# Side-chain preferences of a minibinder against phosphoglycerate mutase

The target is a phosphoglycerate mutase from Pleomorphomonadaceae, possibly a single domain of the protein. Its binding site, formed largely by loops and helices, faces a 63-residue minibinder with two helices and a C-terminal loop.

Target sequence: MLYLVRHGQTLWNTEARFQGQFDSPLTDLGRDQATRIGRALAAEIGARVEPIRAYVSPLGRTRATAELIGRSLPMNVVEVPSLMEVHFGDWEGLTRDDILSRFGSDQSIRPIDWQFQAPGGETLDTVLARVETWYATAEAPAVIVTHGIISRLVRGLHAGLGHEEMLTLPVSQDGYFRLDGGNIEFVPAP

Starting binder: QELTAEQKFHPEFMKKKHAIKADYKRKVKEAGLSGSKEELKKIKQDHDQKLFINQVEYDFGPR

Predicted structure:
């Protein structure tokens, strides 16, 4: 069983701003989301003699989320650079409105994988390669604390989805995904 | 069980995506064999722009 968590809401989430490998702090809501996810995971996993393994992206927002989860669920944290969000290159810090106003009519951008086409950023193949290499060696049971796009890729690899389908998968900051035997289930953490 | 705002947003995204793709197929079929290369290119460009906007709106999450 793998438990897949996206970091709590950040300041740049509230601004509809691409973060990539830049960082912004968790909001008060983001801290509350992480705390609720930690309580929900503790209730599902139950008491353990040994801390559950946690694979955590080394970005500040994912480390802050994992720390808050850890207050309810003891975890043995391993930082995993392969779980960092996509590097968006020149588009990091741009807002939704910036993207739409500057690129909304740009005929050179493929719609489905648009986020992987920024100058100086990572391509889809590069990001899939780093996530897949880690995923092939990931040990269960474990908690995974990562980002929106990376969560879609991990779920896509787990369920054997094609690239277009994995990029349409929903994300959430108000629960976690349970991954088992090629199956994916969302668990709300109200 | 209550769905999150993001989970409610996913069906809306997919519905719009399906409608954009269906409209493209209809326009290409209506242009038929008599459609010029310029006409078909414009239909494709309009389609891709709508897909891009819908994907960007979805990827940033609900407003």
């Amino acid at each position: 069983m793998l438990y897949l968590v996206r970091h709590g809401q950040t300041l740049w989430n509230t601004e509809a701003r691409f973060q990539g490998q830049f960082d912004s702090p968790l909001t008060d809501l983001g801290r509350d989301q992480a705390t609720r996810i930690g309580r929900a995971l503790a209730a599902e996993i139950g008491a353990r003699v040994e801390p559950i393994r946690a694979y955590v992206s080394p970005l500040g927002r994912t480390r802050a989320t994992a720390e808050l989860i850890g207050r309810s669920l003891p975890m043995n944290v391993v930082e995993v650079p392969s779980l960092m969000e996509v590097h968006f290159g020149d588009w990091e810090g741009l807002t939704r409105d910036d993207i739409l106003s500057r690129f909304g009519s740009d005929q050179s951008i493929r719609p489905i994988d648009w986020q992987f086409q920024a100058p100086g950023g990572e391509t889809l193949d590069t990001v899939l390669a780093r996530v897949e290499t880690w995923y092939a060696t990931a040990e269960a049971p474990a908690v995974i604390v990562t980002h929106g796009i990376i969560s879609r890729l991990v779920r896509g690899l787990h369920a054997g989805l094609g690239h277009e389908e994995m990029l349409t998968l929903p994300v959430s900051q108000d629960g976690y995904f349970r991954l088992d035997g090629g199956n994916i289930e969302f668990v709300p953490a109200p | 069980q209550e769905l999150t705002a993001e989970q409610k947003f996913h069906p809306e995204f997919m519905k719009k995506k399906h409608a954009i793709k269906a409209d493209y197929k209809r326009k290409v079929k209506e242009a038929g064999l008599s459609g010029s290369k310029e006409e078909l290119k414009k239909i494709k460009q309009d389609h891709d722009q709508k897909l891009f906007i819908n994907q960007v709106e979805y990827d940033f999450g609900p407003r």

All structures and outcomes here are model predictions, not experimental results. Each round makes substitutions in the baseline, the best binder so far.

## The binder's helices and C-terminal loop

Round 1 makes P11->A in helix 1 and N54->L in helix 2, where neither residue steadily touches the target. The binder is predicted to bind more avidly and becomes the baseline. The new side chains make no steady contact either, so contacts do not explain the gain. Both favor helix formation more than their predecessors, but neither can be credited alone.

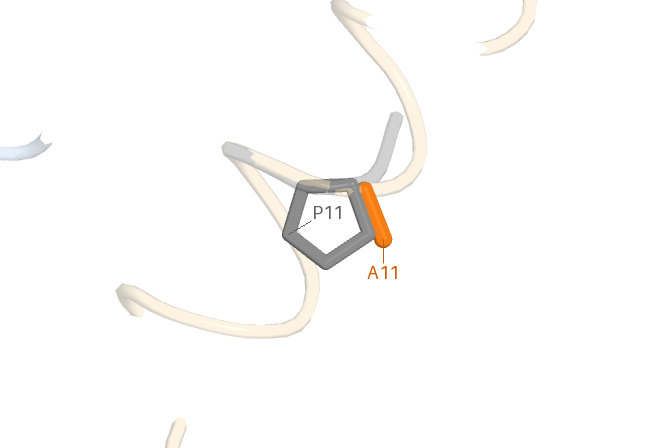
P11->A, with no target residue near enough to draw; close-ups show old side chains in gray, new ones in orange and target residues in blue. In every panel, a dashed line is a polar contact in that particular model; only those that persist from model to model count as bonds in the text.

Round 2 pairs H10->L with D59->T. In helix 1, H10 packs against target P170; in helix 2, D59 hydrogen-bonds to target W114 and Q115 and forms a salt bridge with R152. The binder ends up with weaker predicted binding. L10 still meets P170, whereas T59 merely rests on W114. Losing the carboxylate's polar bonds is a plausible cause, though L10 may contribute.

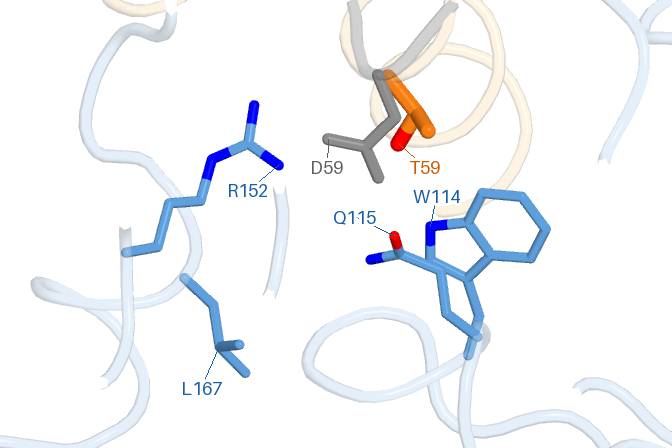
D59->T beside target W114, Q115 and R152.

Round 3 introduces A11->V and H18->N at helix 1 positions without steady target contacts. Predicted affinity is essentially flat, and the baseline stands. The replacements also stay clear of the target, which probably explains the tolerance.

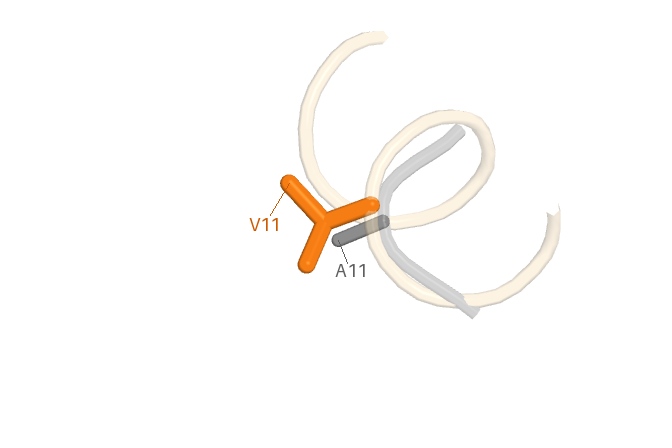
A11->V, with no target residue close enough to draw.

Round 4 combines H10->L, at the contact with target P170, and R63->Y. The binder's terminal R63 lies against target R96, despite their like charges, and forms a salt bridge with D97. Predicted binding goes down. Neither new residue holds a steady contact, and binder E57 loses its salt bridge to target R96. Either substitution could be responsible.

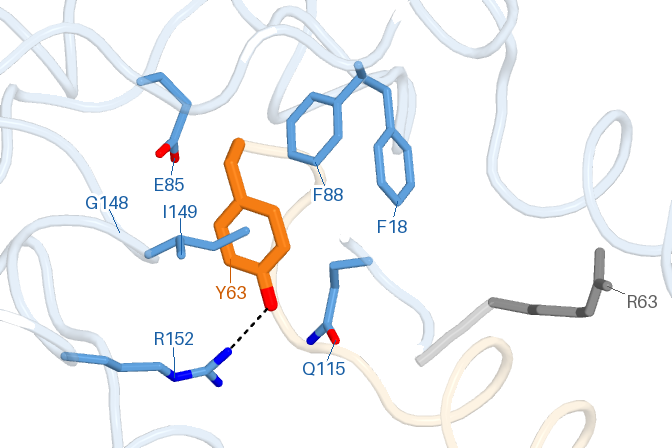
R63->Y, with the old binder laid onto the new pose and target F18, E85, F88 and R152 among the residues drawn.

Round 5 makes F60->M in the binder's loop, where the ring nestles against target A16, R17, F18 and R96. The prediction is reduced binding. Methionine loses A16, although it reaches target T95 and W114 and adds a backbone hydrogen bond to R96. A flexible chain presumably fills this recess less well than a flat, rigid ring.

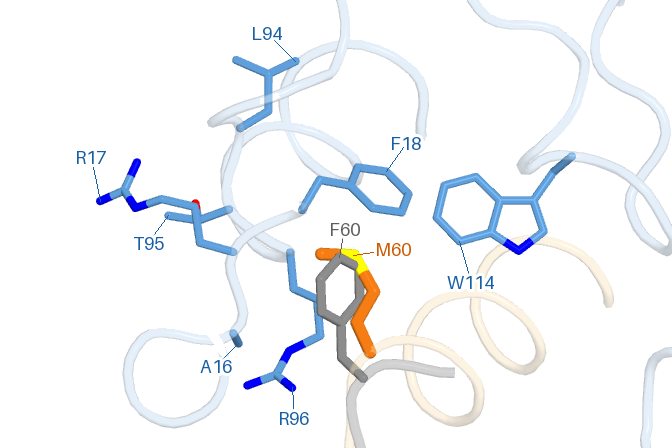
F60->M among target A16, R17, F18, T95, R96 and W114.

## Charge pairs and packing across the interface

Round 6 joins K17->E in helix 1 with L51->V in helix 2. K17 forms a salt bridge with target E164, and L51 rests on target P111. This variant is expected to bind far more weakly than the baseline. V51 retains its contact, but E17 sets one negative charge beside another, and binder D59 loses its hydrogen bonds. Repulsion is the likelier culprit, though it is not isolated.

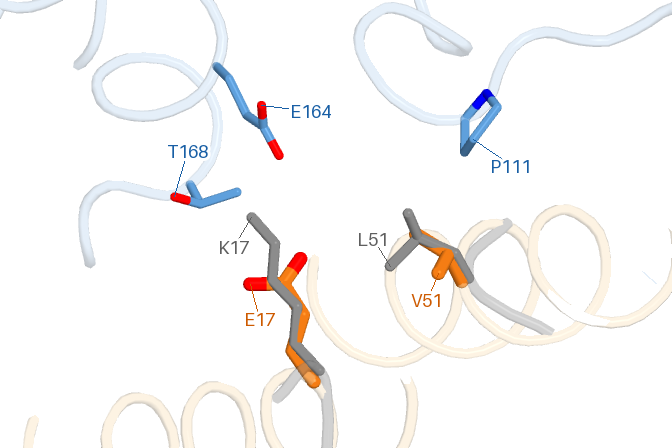
K17->E and L51->V with target P111, E164 and T168.

Round 7 makes Q49->N and Y58->K in helix 2. Q49 hydrogen-bonds to target S105 and the G104 backbone, while Y58 packs on target T168 and bonds to its backbone. The model suggests much less avid binding. N49 trades its hydrogen bonds for contact with target L100; K58 keeps the backbone bond but loses the packing. Removing the ring and bringing a positive charge near target R152 could both be costly.

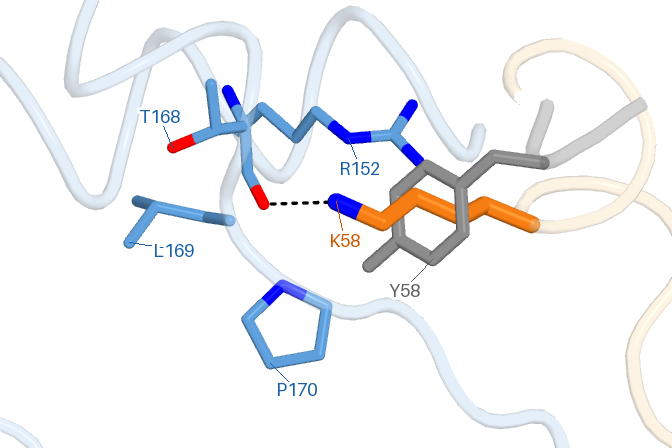
Y58->K near target R152, T168, L169 and P170.

Round 8 applies F60->L to the ring lying against target A16, R17, F18 and R96. Computed binding ends up worse. Leucine keeps only F18 and R96. Together with the methionine result, this suggests that the recess needs aromatic shape as well as hydrophobicity.

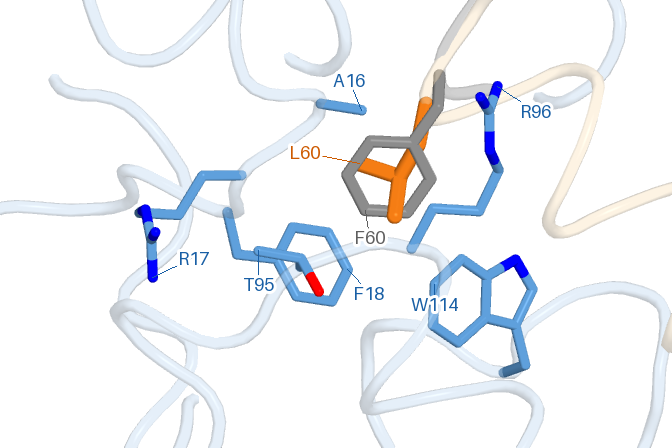
F60->L with target A16, R17, F18 and R96.

Round 9 makes H10->N alone, replacing the ring that lies on target P170. Predicted affinity falls. Asparagine only grazes the proline, and the salt bridge from binder E57 to target R96 disappears. Since leucine also appears only in poorer variants, the flat histidine ring may suit this surface particularly well.

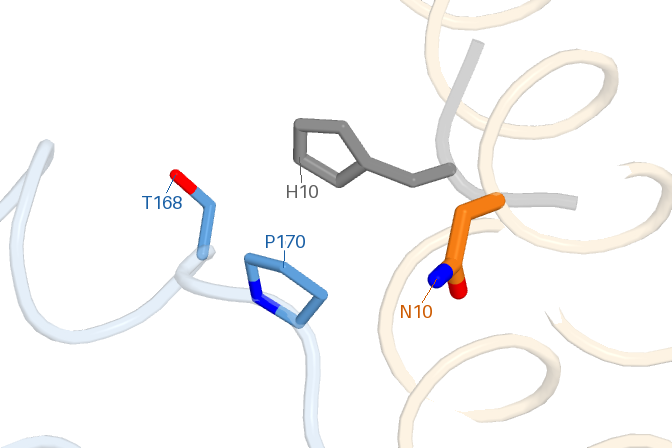
H10->N beside target T168 and P170.

Round 10 couples E6->K and K21->N in helix 1. E6 hydrogen-bonds to target S172 and sits near the like-charged D174; K21 forms a salt bridge with target E164. Predicted binding drops sharply. K6 still touches S172, but without the hydrogen bond and without pairing with D174, while N21 has no steady partner. Either lost polar bond could matter.

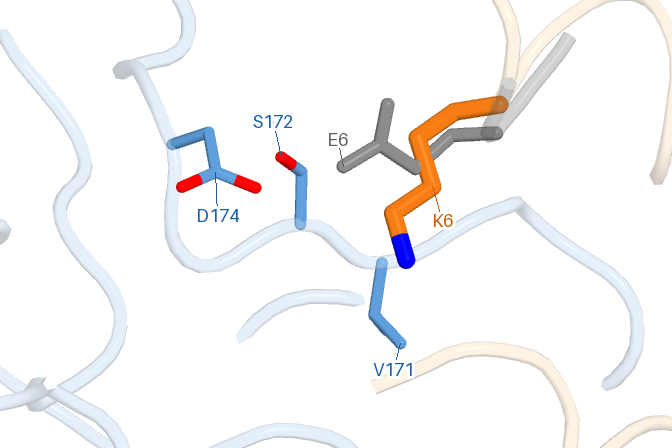
E6->K near target V171, S172 and D174.

## The surface around target E164 and T168

Round 11 makes K17->F, replacing a lysine that pairs with target E164. The prediction is enhanced binding, and the variant becomes the baseline. The ring packs against target I112, E164 and T168, and binder Q55 gains a hydrogen bond to the I112 backbone, although Y58 loses its bond to T168. Covering this partly nonpolar patch appears to be worth more than the salt bridge, perhaps because binder K21 still pairs with E164.

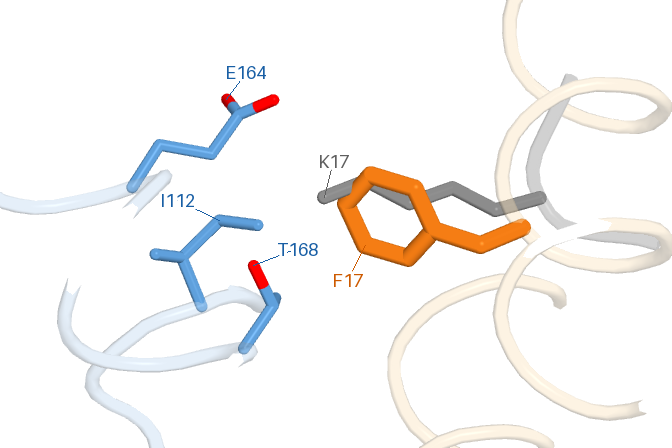
K17->F with target I112, E164 and T168.

Round 12 introduces K15->E at a helix 1 position with no steady target contact. Binding is expected to be on par with the baseline, which is retained. Binder M14 now touches target T168, but E15 has no partner, so its reversed charge probably goes unfelt.

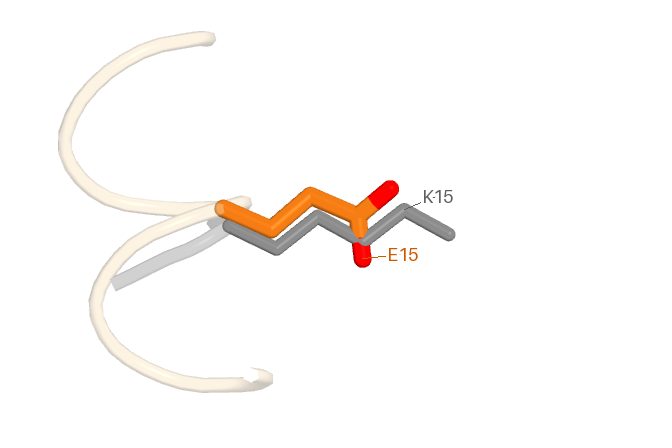
K15->E, with no target residue within drawing range.

## Polar contacts of the helices and tail

Round 13 combines K21->R with D59->L. K21 pairs with target E164, while D59 touches target W114, hydrogen-bonds to Q115 and pairs with R152. The binder is predicted to hold the target less avidly. R21 preserves its salt bridge, whereas L59 packs on target F18 and W114 without any polar bond. As with threonine, the missing carboxylate is the likely cause, though neither round isolates it.

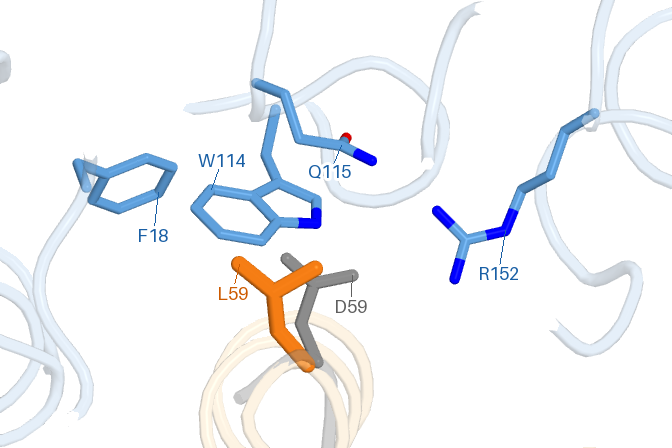
D59->L among target F18, W114, Q115 and R152.

Round 14 makes Q49->N alone, shortening a side chain that hydrogen-bonds to the backbone of target G104. Modelled binding ends up about as before, and the baseline stays. Asparagine makes the same bond. This points toward Y58->K as the main liability in round 7, although the baseline has since changed and N49 sat differently there.

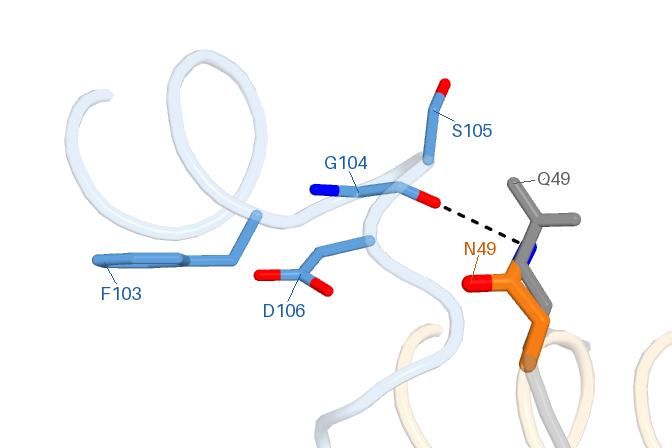
Q49->N beside target F103, G104, S105 and D106.

Round 15 makes R63->Q, replacing the arginine that rests on target R96 and pairs with D97. Predicted affinity declines. Glutamine merely brushes target Q9, N13 and T14, and binder E57 and G61 lose their backbone hydrogen bonds to R96. The arginine's charge probably anchors the tail, consistent with the loss of contact seen for tyrosine.

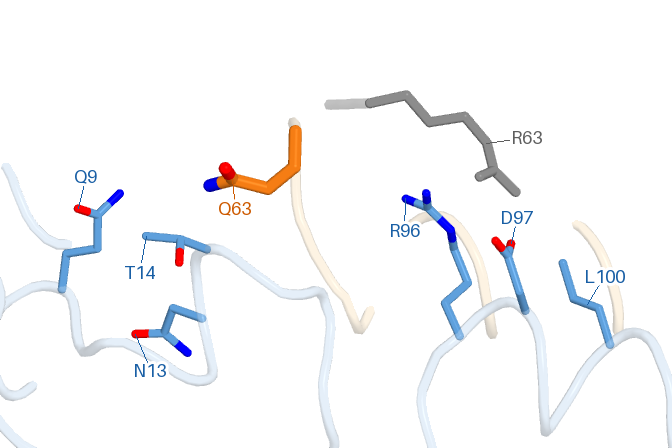
R63->Q with target Q9, N13, T14, R96 and D97.

## What the target favors

The best design is the round 11 variant, carrying P11->A, N54->L and K17->F. Its interface is modelled with confidence, and its predicted binding is far better than that of the starting binder.

Final binder: QELTAEQKFHAEFMKKFHAIKADYKRKVKEAGLSGSKEELKKIKQDHDQKLFILQVEYDFGPR

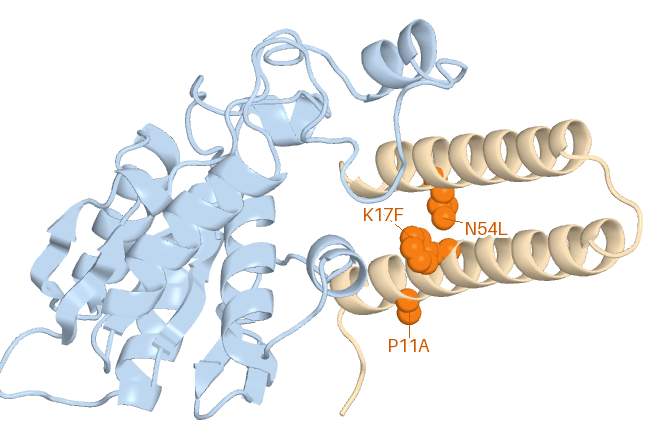
The final complex, with the target in pale blue, the binder in pale orange and side chains that differ from the start as orange spheres.

The predictions favor rings at three binder positions: phenylalanine at 17 against target I112, E164 and T168, histidine at 10 on target P170, and phenylalanine at 60 against target A16, R17, F18 and R96. Binder F52, I53 and V56, never varied, cover the hydrophobic surface around target L100, F103 and W114.

Among charged binder residues, the predictions favor R63 beside target D97 and, on evidence from paired substitutions, D59 facing target Q115 and R152, a positive side chain at 21 facing target E164, and E6 at target S172. Binder position 49 accepts either amide, while 11, 15 and 18 tolerate the changes tried, and helix-forming residues at 11 and 54 appear helpful together.

The changes to avoid, by these predictions, are swapping the rings at 10 and 60 for non-aromatic side chains, removing the charge at 63 and, less certainly, neutralizing 21 or 59, placing an acid at 17 or putting lysine at 58.